Target, acyl carrier protein from Streptomyces: MKSEQSVHQALVALLDRTVEDLAPADIEWDSDLKDDLDIDSLARLEVIAAIEEHWSIKVPEEDAEELHTVRQTVDYIIEATNTPA

Starting nanobody, numbered sequentially along the chain: EVQLVESGGGLVQPGGSLRLSCAASGVTLSIVQVGWFRQAPGKGREFVATHFKLGSLSRTNYADSVKGRFTISRDNAGNSVYLQMNSLRAEDTAVYYCLFRAYDKSRGYKVSYYWGQGTQVTVSS

Backbone model:
């Protein structure tokens, strides 16, 4: 069973290695991916692809557009992997 | 300010039906999860039903005691949630509470939990 904390830790590590000039210390639960973390449209595609590969899930474009914050992204990953909230 | 208004409770005979409603007002919320909980006299609050929706992902869960008899649903705007209760039994007598888990767009999508004040359901001959 994947915990909220374990998914969060994995996502932070994924963001750190996928997005240039992003330090883990700057990634907070309520950080906005675009406005706070400067993840532009190209970086977002790379982040989504990395998420899909790491958790073996599919994230349709329309769903990706709903993922504004780190917390929303964690919530999505948990439900997409059928991990209880 | 966010307000949840519950309605639809009342007195019903065993085997009867009721439909509970819960509506949110004054909101810029992105409601990701809605639910119903209940509390019988002298007992703790127990889970009844939930519906999660984020993008194309959705999942509905029911307590074993209500599966096949209760159905949770939402309106198209997503600001109202319903609990259709069929084949009611005396053991379903309780105060029913709705719960909204939502991201508040005006607060940078911070998560918040909102509870209604409860509606009484009494199943009795």
């Amino acid at each position: 069973m994947k915990s909220e904390q374990s998914v969060h830790q994995a996502l932070v590590a994924l963001l750190d290695r996928t997005v240039e000039d992003l330090a883990p210390a700057d990634i907070e639960w309520d950080s906005d991916l675009k406005d706070d973390l400067d993840i532009d449209s190209l970086a977002r595609l790379e982040v989504i692809a990395a998420i899909e590969e790491h958790w073996s899930i599919k994230v349709p474009e329309e769903d990706a557009e709903e993922l504004h914050t780190v917390r929303q992204t964690v919530d999505y990953i948990i439900e997409a992997t059928n991990t209880p909230a | 300010e966010v307000q949840l208004v519950e309605s639809g409770g009342g007195l019903v005979q065993p085997g009867g039906s009721l439909r509970l409603s819960c509506a949110a007002s004054g909101v810029t919320l992105s409601i990701v999860q809605v639910g119903w909980f209940r509390q019988a006299p002298g007992k703790g609050r127990e889970f009844v039903a939930t519906h999660f929706k984020l993008g194309s992902l959705s999942r509905t869960n029911y307590a074993d005691s209500v599966k096949g008899r209760f159905t949770i649903s939402r309106d198209n705007a997503g600001n109202s949630v319903y609990l259709q209760m069929n084949s009611l039994r005396a053991e379903d007598t309780a105060v029913y509470y709705c719960l909204f888990r939502a991201y508040d767009k005006s607060r940078g999508y911070k998560v918040s939990y909102y509870w209604g004040q409860g509606t009484q359901v009494t199943v009795s001959s």

All structures and binding effects here are computed predictions, not experimental measurements.

## Variant 1

Q: Is Tyr109→Arg, in the binder's CDR3, a predicted gain, loss or neutral for binding?

A: A loss. The parent's Tyr109 rests against the target's His68 and Gln72, but with arginine the binder has no reliable modelled placement. A flexible, charged chain is probably a poor substitute for the flat ring.

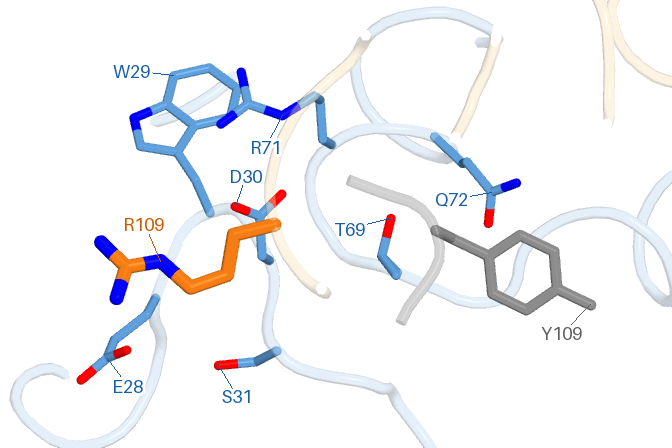
Tyr109→Arg overlaid on the parent's pose near target Thr69, Arg71 and Gln72, with the old side chain gray, the new one orange and target residues blue. These views use one predicted model apiece and draw its polar contacts as dashes; the discussion ignores those that don't recur across predictions.

## Variant 2

Q: Would you keep or drop Val111→Glu, in the binder's CDR3?

A: Keep it; predicted binding improves. Valine only packs against the target's Arg71. Glutamate preserves that contact and adds a salt bridge, and the binder's Tyr103 now also meets Arg71. These gains apparently outweigh the nearby negative charge of target Asp75. This becomes the parent.

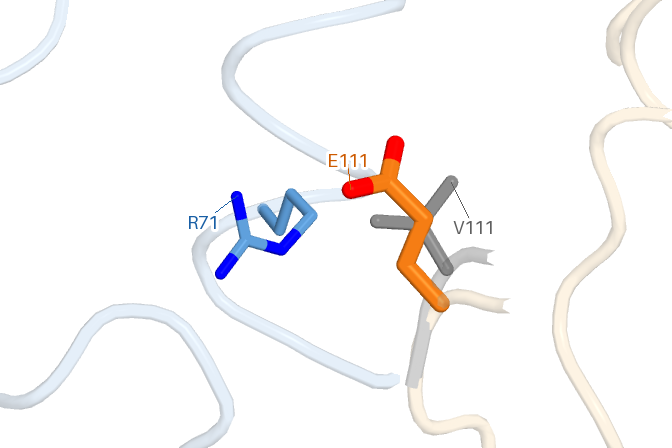
Val111→Glu beside target Arg71.

## Variant 3

Q: Would you expect Tyr109→Lys, in CDR3, to help the binder engage the target?

A: No, it should hinder engagement greatly. In this parent, Tyr109 hydrogen-bonds to target His68 and lies against His68 and Gln72. With lysine, no dependable pose emerges. The target is acidic overall, but positive charge evidently cannot replace the tyrosine.

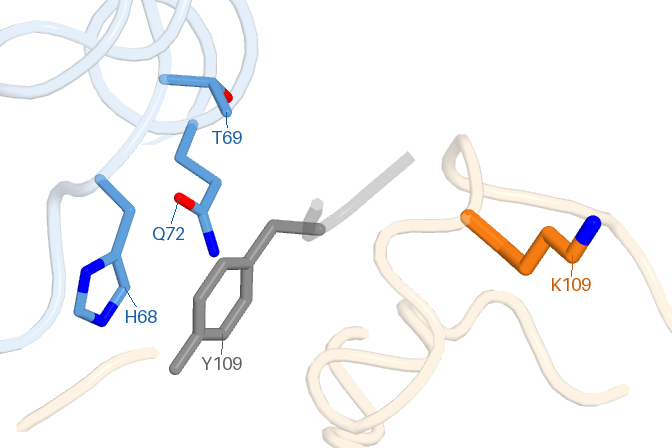
Tyr109→Lys overlaid on the parent's pose near target His68, Thr69 and Gln72.

## Variant 4

Q: Does the nanobody bind better with Tyr103→Glu in CDR3?

A: No, it is predicted to bind worse. Tyr103 packs against target Arg71 and Gln72 and hydrogen-bonds to Asp75. Glutamate instead hydrogen-bonds to target His68 and Gln72, and the binder's Tyr109 loses touch with Gln72. New contacts elsewhere do not compensate, perhaps because an acid can neither supply the ring nor readily donate a hydrogen bond to Asp75.

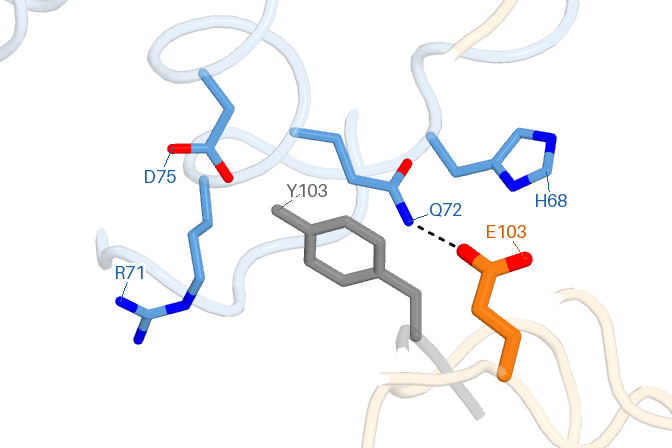
Tyr103→Glu with target His68, Arg71, Gln72 and Asp75.

## Variant 5

Q: Tyr109→Leu in the binder's CDR3: good idea or bad idea?

A: Bad idea; predicted binding drops sharply. Tyrosine's contacts with target His68 and Gln72 give way to an uncertain pose. Leucine is uncharged, so charge alone cannot explain the results here. The shared problem is more likely the missing ring and hydroxyl.

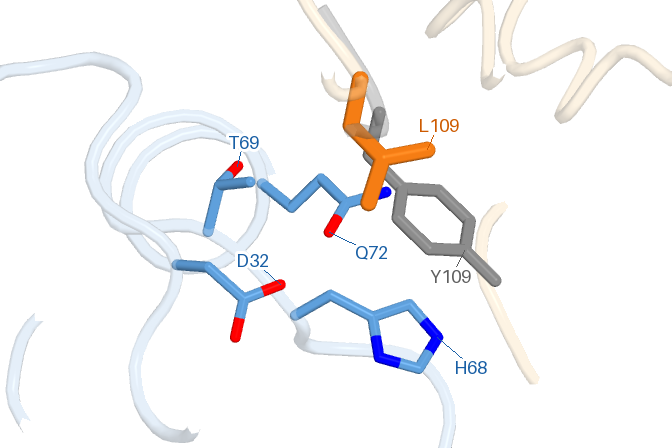
Tyr109→Leu near target Asp32, His68, Thr69 and Gln72.

## Variant 6

Q: How would you label Tyr113→Glu, in the binder's CDR3: gain, loss or neutral?

A: A predicted loss. Neither side chain touches the target consistently, yet the binder's Tyr103 loses its packing on target Arg71, and Tyr109 its packing on Gln72. The effect looks indirect, possibly through the shape of the loop.

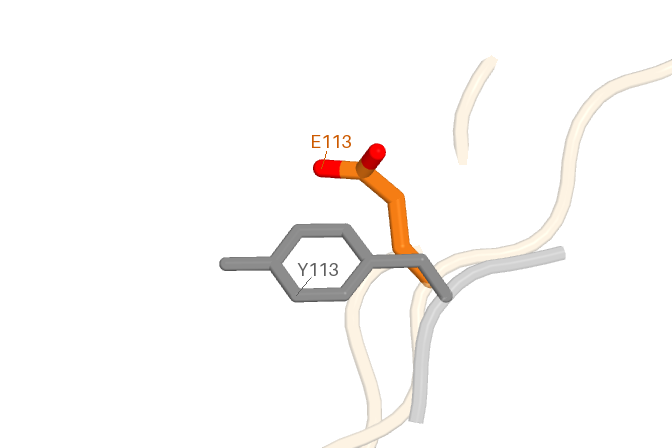
Tyr113→Glu, with no target residue close enough to draw.

## Variant 7

Q: Should the binder keep Tyr103→Trp, in CDR3, or drop it?

A: Drop it; computed binding suffers. Tryptophan packs against target His68, giving up tyrosine's contacts with Arg71, Gln72 and Asp75. The binder's Tyr109 and Glu111 lose packing too. Since glutamate also fares worse, this site seems to need tyrosine's particular shape and hydroxyl, beyond just an aromatic ring.

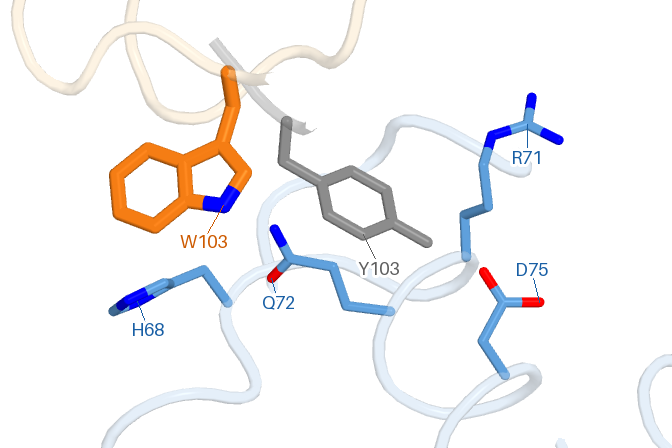
Tyr103→Trp with target His68, Arg71, Gln72 and Asp75.

## Variant 8

Q: Is Leu54→Trp, in CDR2, likely to help the binder engage the target?

A: Yes, it should help. Leucine packs only against target Tyr76. Tryptophan keeps that contact, extends across Asp63, Glu66, Leu67 and Gln72, and hydrogen-bonds to the Asp63 backbone. The binder's Ser56 also gains a backbone hydrogen bond to target Glu62. A broad ring with an NH donor seems well suited to this partly polar patch. The variant becomes the parent.

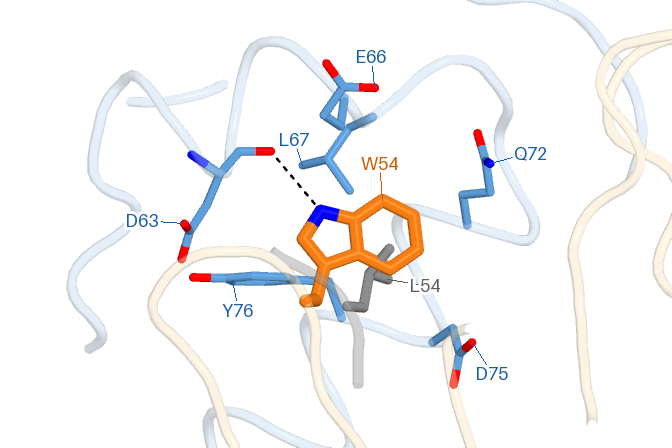
Leu54→Trp with target Asp63, Glu66, Leu67, Gln72, Asp75 and Tyr76.

## Variant 9

Q: Does Arg101→Ser, in CDR3, make the nanobody bind better?

A: No, far worse in the prediction. Arg101 forms a salt bridge with target Asp75, and with serine the complex cannot be modelled with confidence. Serine lacks both the reach and the charge, which suggests that this pairing anchors the binder.

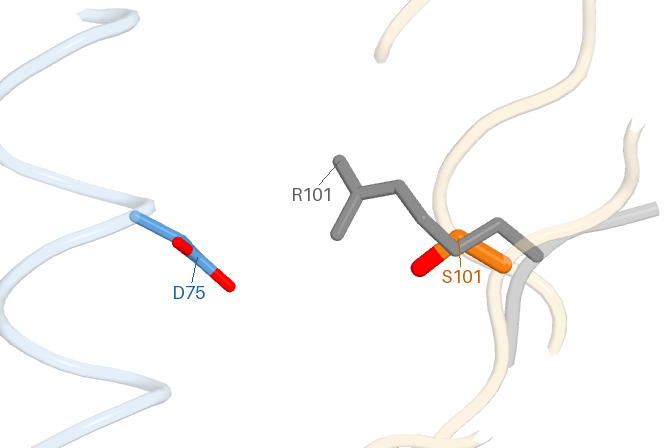
Arg101→Ser near target Asp75.

## Variant 10

Q: How about Arg59→Val in the binder's CDR2: good or bad for binding?

A: Good; predicted affinity rises. The parent's arginine hydrogen-bonds to the backbone of target Glu79 and Asn82 and touches Pro84, while valine simply packs against Glu79. The contacts alone do not explain the gain, though a compact side chain may cost less to hold still than a long one reaching for the target's tail. This is the new parent.

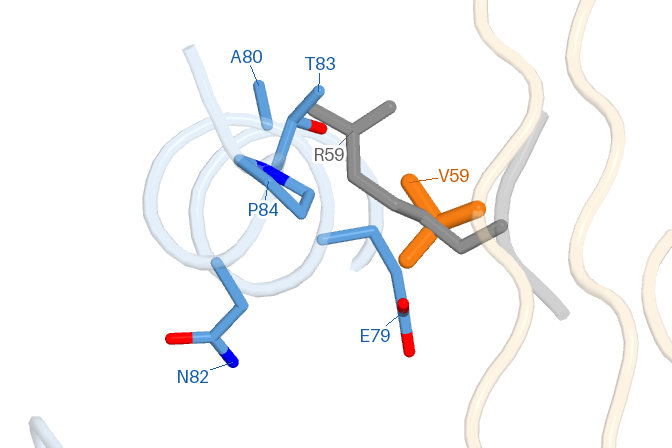
Arg59→Val near target Glu79, Ala80, Asn82, Thr83 and Pro84.

## Variant 11

Q: Gain, loss or neutral: where does Ile31→Thr, in the binder's CDR1, fall?

A: Neutral, as modelled. Neither residue makes lasting contact with the target, so the added polarity probably has little to act on. The parent keeps Ile31.

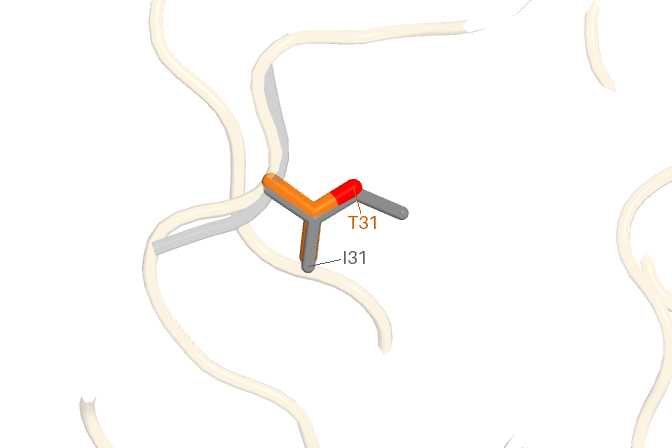
Ile31→Thr, with no target residue within drawing range.

## Variant 12

Q: Would you keep or drop Trp54→Leu, in the binder's CDR2?

A: Drop it; predicted binding weakens. Leucine reaches only target Glu66 and Tyr76, giving up the wider packing and the hydrogen bond to the Asp63 backbone. In CDR3, Tyr103 loses contact with target Arg71, and Tyr109 its hydrogen bond to His68. This reversal suggests that tryptophan helps seat the whole binder.

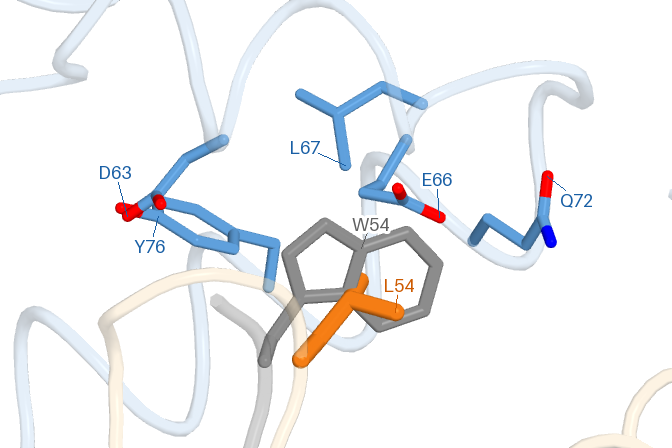
Trp54→Leu with target Asp63, Glu66, Leu67, Gln72 and Tyr76.

## Variant 13

Q: With the current parent, would you expect Tyr109→Arg in CDR3 to aid engagement?

A: No, it should be a severe hindrance. Tyr109 still packs against target His68 and Gln72 and hydrogen-bonds to His68, and arginine again leaves the placement unresolved. The gains made elsewhere apparently do not make this tyrosine dispensable.

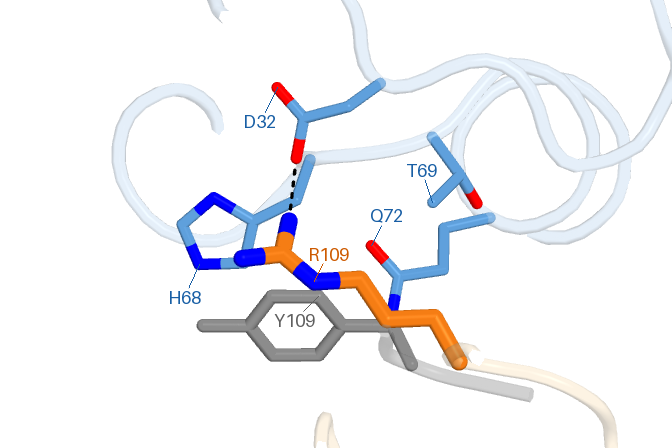
Tyr109→Arg near target Asp32, His68, Thr69 and Gln72.

## Variant 14

Q: Is binding better with Val32→Tyr in the binder's CDR1?

A: No, the prediction is worse. Valine only grazes target Asp75, whereas tyrosine hydrogen-bonds to it. However, the binder's Tyr103 loses its own bond to Asp75 and its packing on Arg71 and Gln72. The two tyrosines probably compete, so the new bond displaces a more useful set of contacts.

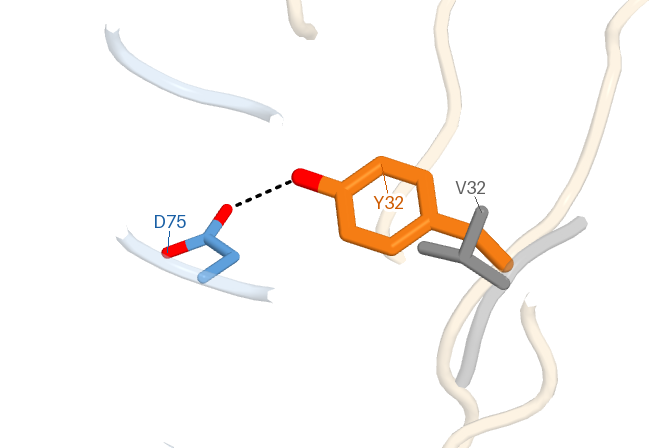
Val32→Tyr beside target Asp75.

## Variant 15

Q: Glu111→Tyr in the binder's CDR3: good idea or bad idea?

A: Bad idea; computed binding falls steeply. The parent's glutamate lies against target Arg71, close to Asp75. Tyrosine removes any repulsion from Asp75, yet yields no trustworthy pose. Because the smaller, uncharged valine also docks, bulk is a likelier cause than lost charge alone.

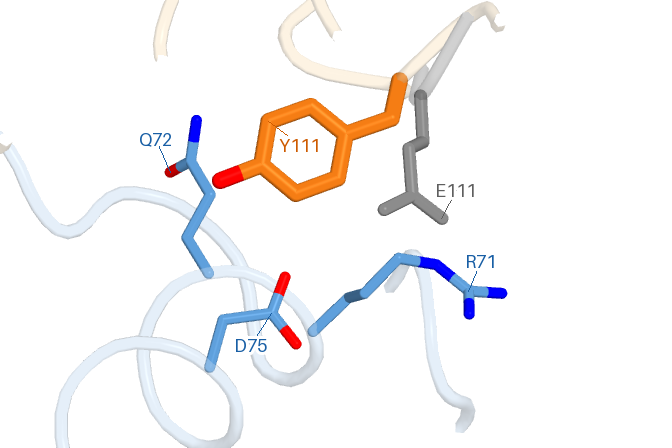
Glu111→Tyr near target Arg71, Gln72 and Asp75.

## Variant 16

Q: Would you call Ser56→Leu, in the binder's CDR2, a gain, a loss or neutral?

A: Neutral; predicted binding holds steady. Serine hydrogen-bonds to target Asp63 through both its side chain and its backbone. Leucine keeps the backbone bond and trades the other for packing against target Pro60 and Glu62, seemingly an even exchange. The parent keeps Ser56.

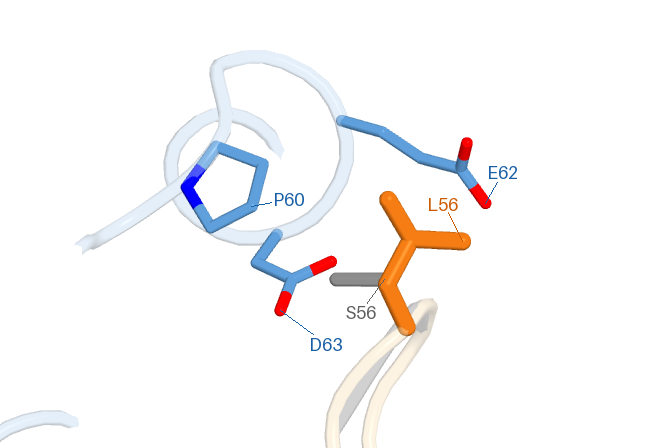
Ser56→Leu with target Pro60, Glu62 and Asp63.

## What this target wants

The best design carries Leu54→Trp, Arg59→Val and Val111→Glu. It is predicted to bind far better than the starting nanobody, with moderate confidence in the modelled interface.

Final sequence: EVQLVESGGGLVQPGGSLRLSCAASGVTLSIVQVGWFRQAPGKGREFVATHFKWGSLSVTNYADSVKGRFTISRDNAGNSVYLQMNSLRAEDTAVYYCLFRAYDKSRGYKESYYWGQGTQVTVSS

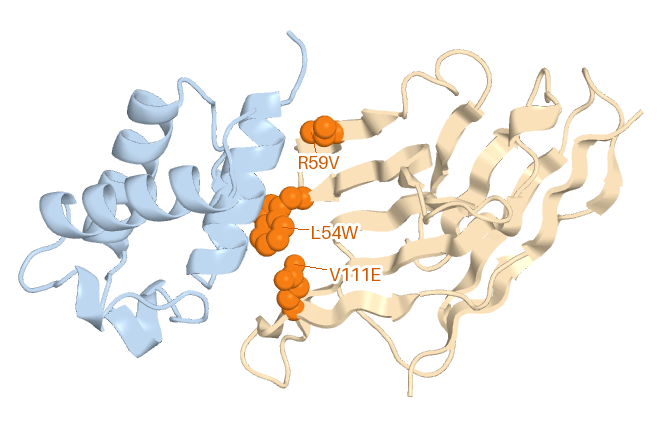
The final complex, with the target pale blue, the binder pale orange and the side chains that differ from the start as orange spheres.

In CDR3, the predictions favor arginine at 101 to pair with target Asp75, tyrosine at 103 to span Arg71, Gln72 and Asp75, and tyrosine at 109 against His68 and Gln72. Glutamate is preferred at 111, beside target Arg71, although its salt bridge does not persist in the final model. The binder's Lys110 pairs with target Asp30 but was never varied.

In CDR2, they favor tryptophan at 54, covering the target patch between Asp63 and Tyr76, and compact valine over arginine at 59, against Glu79. Position 56 accepts serine or leucine, both keeping a backbone bond to target Asp63. The binder's Phe52 and Leu57, also unvaried, add packing around target Glu79.

The predictions argue against replacing Arg101, Tyr103 or Tyr109, placing a bulky ring at 111, or crowding target Asp75 from binder position 32. Even a residue that does not touch the target, such as the binder's Tyr113, can matter. A new contact is best judged together with what it costs the rest of the interface.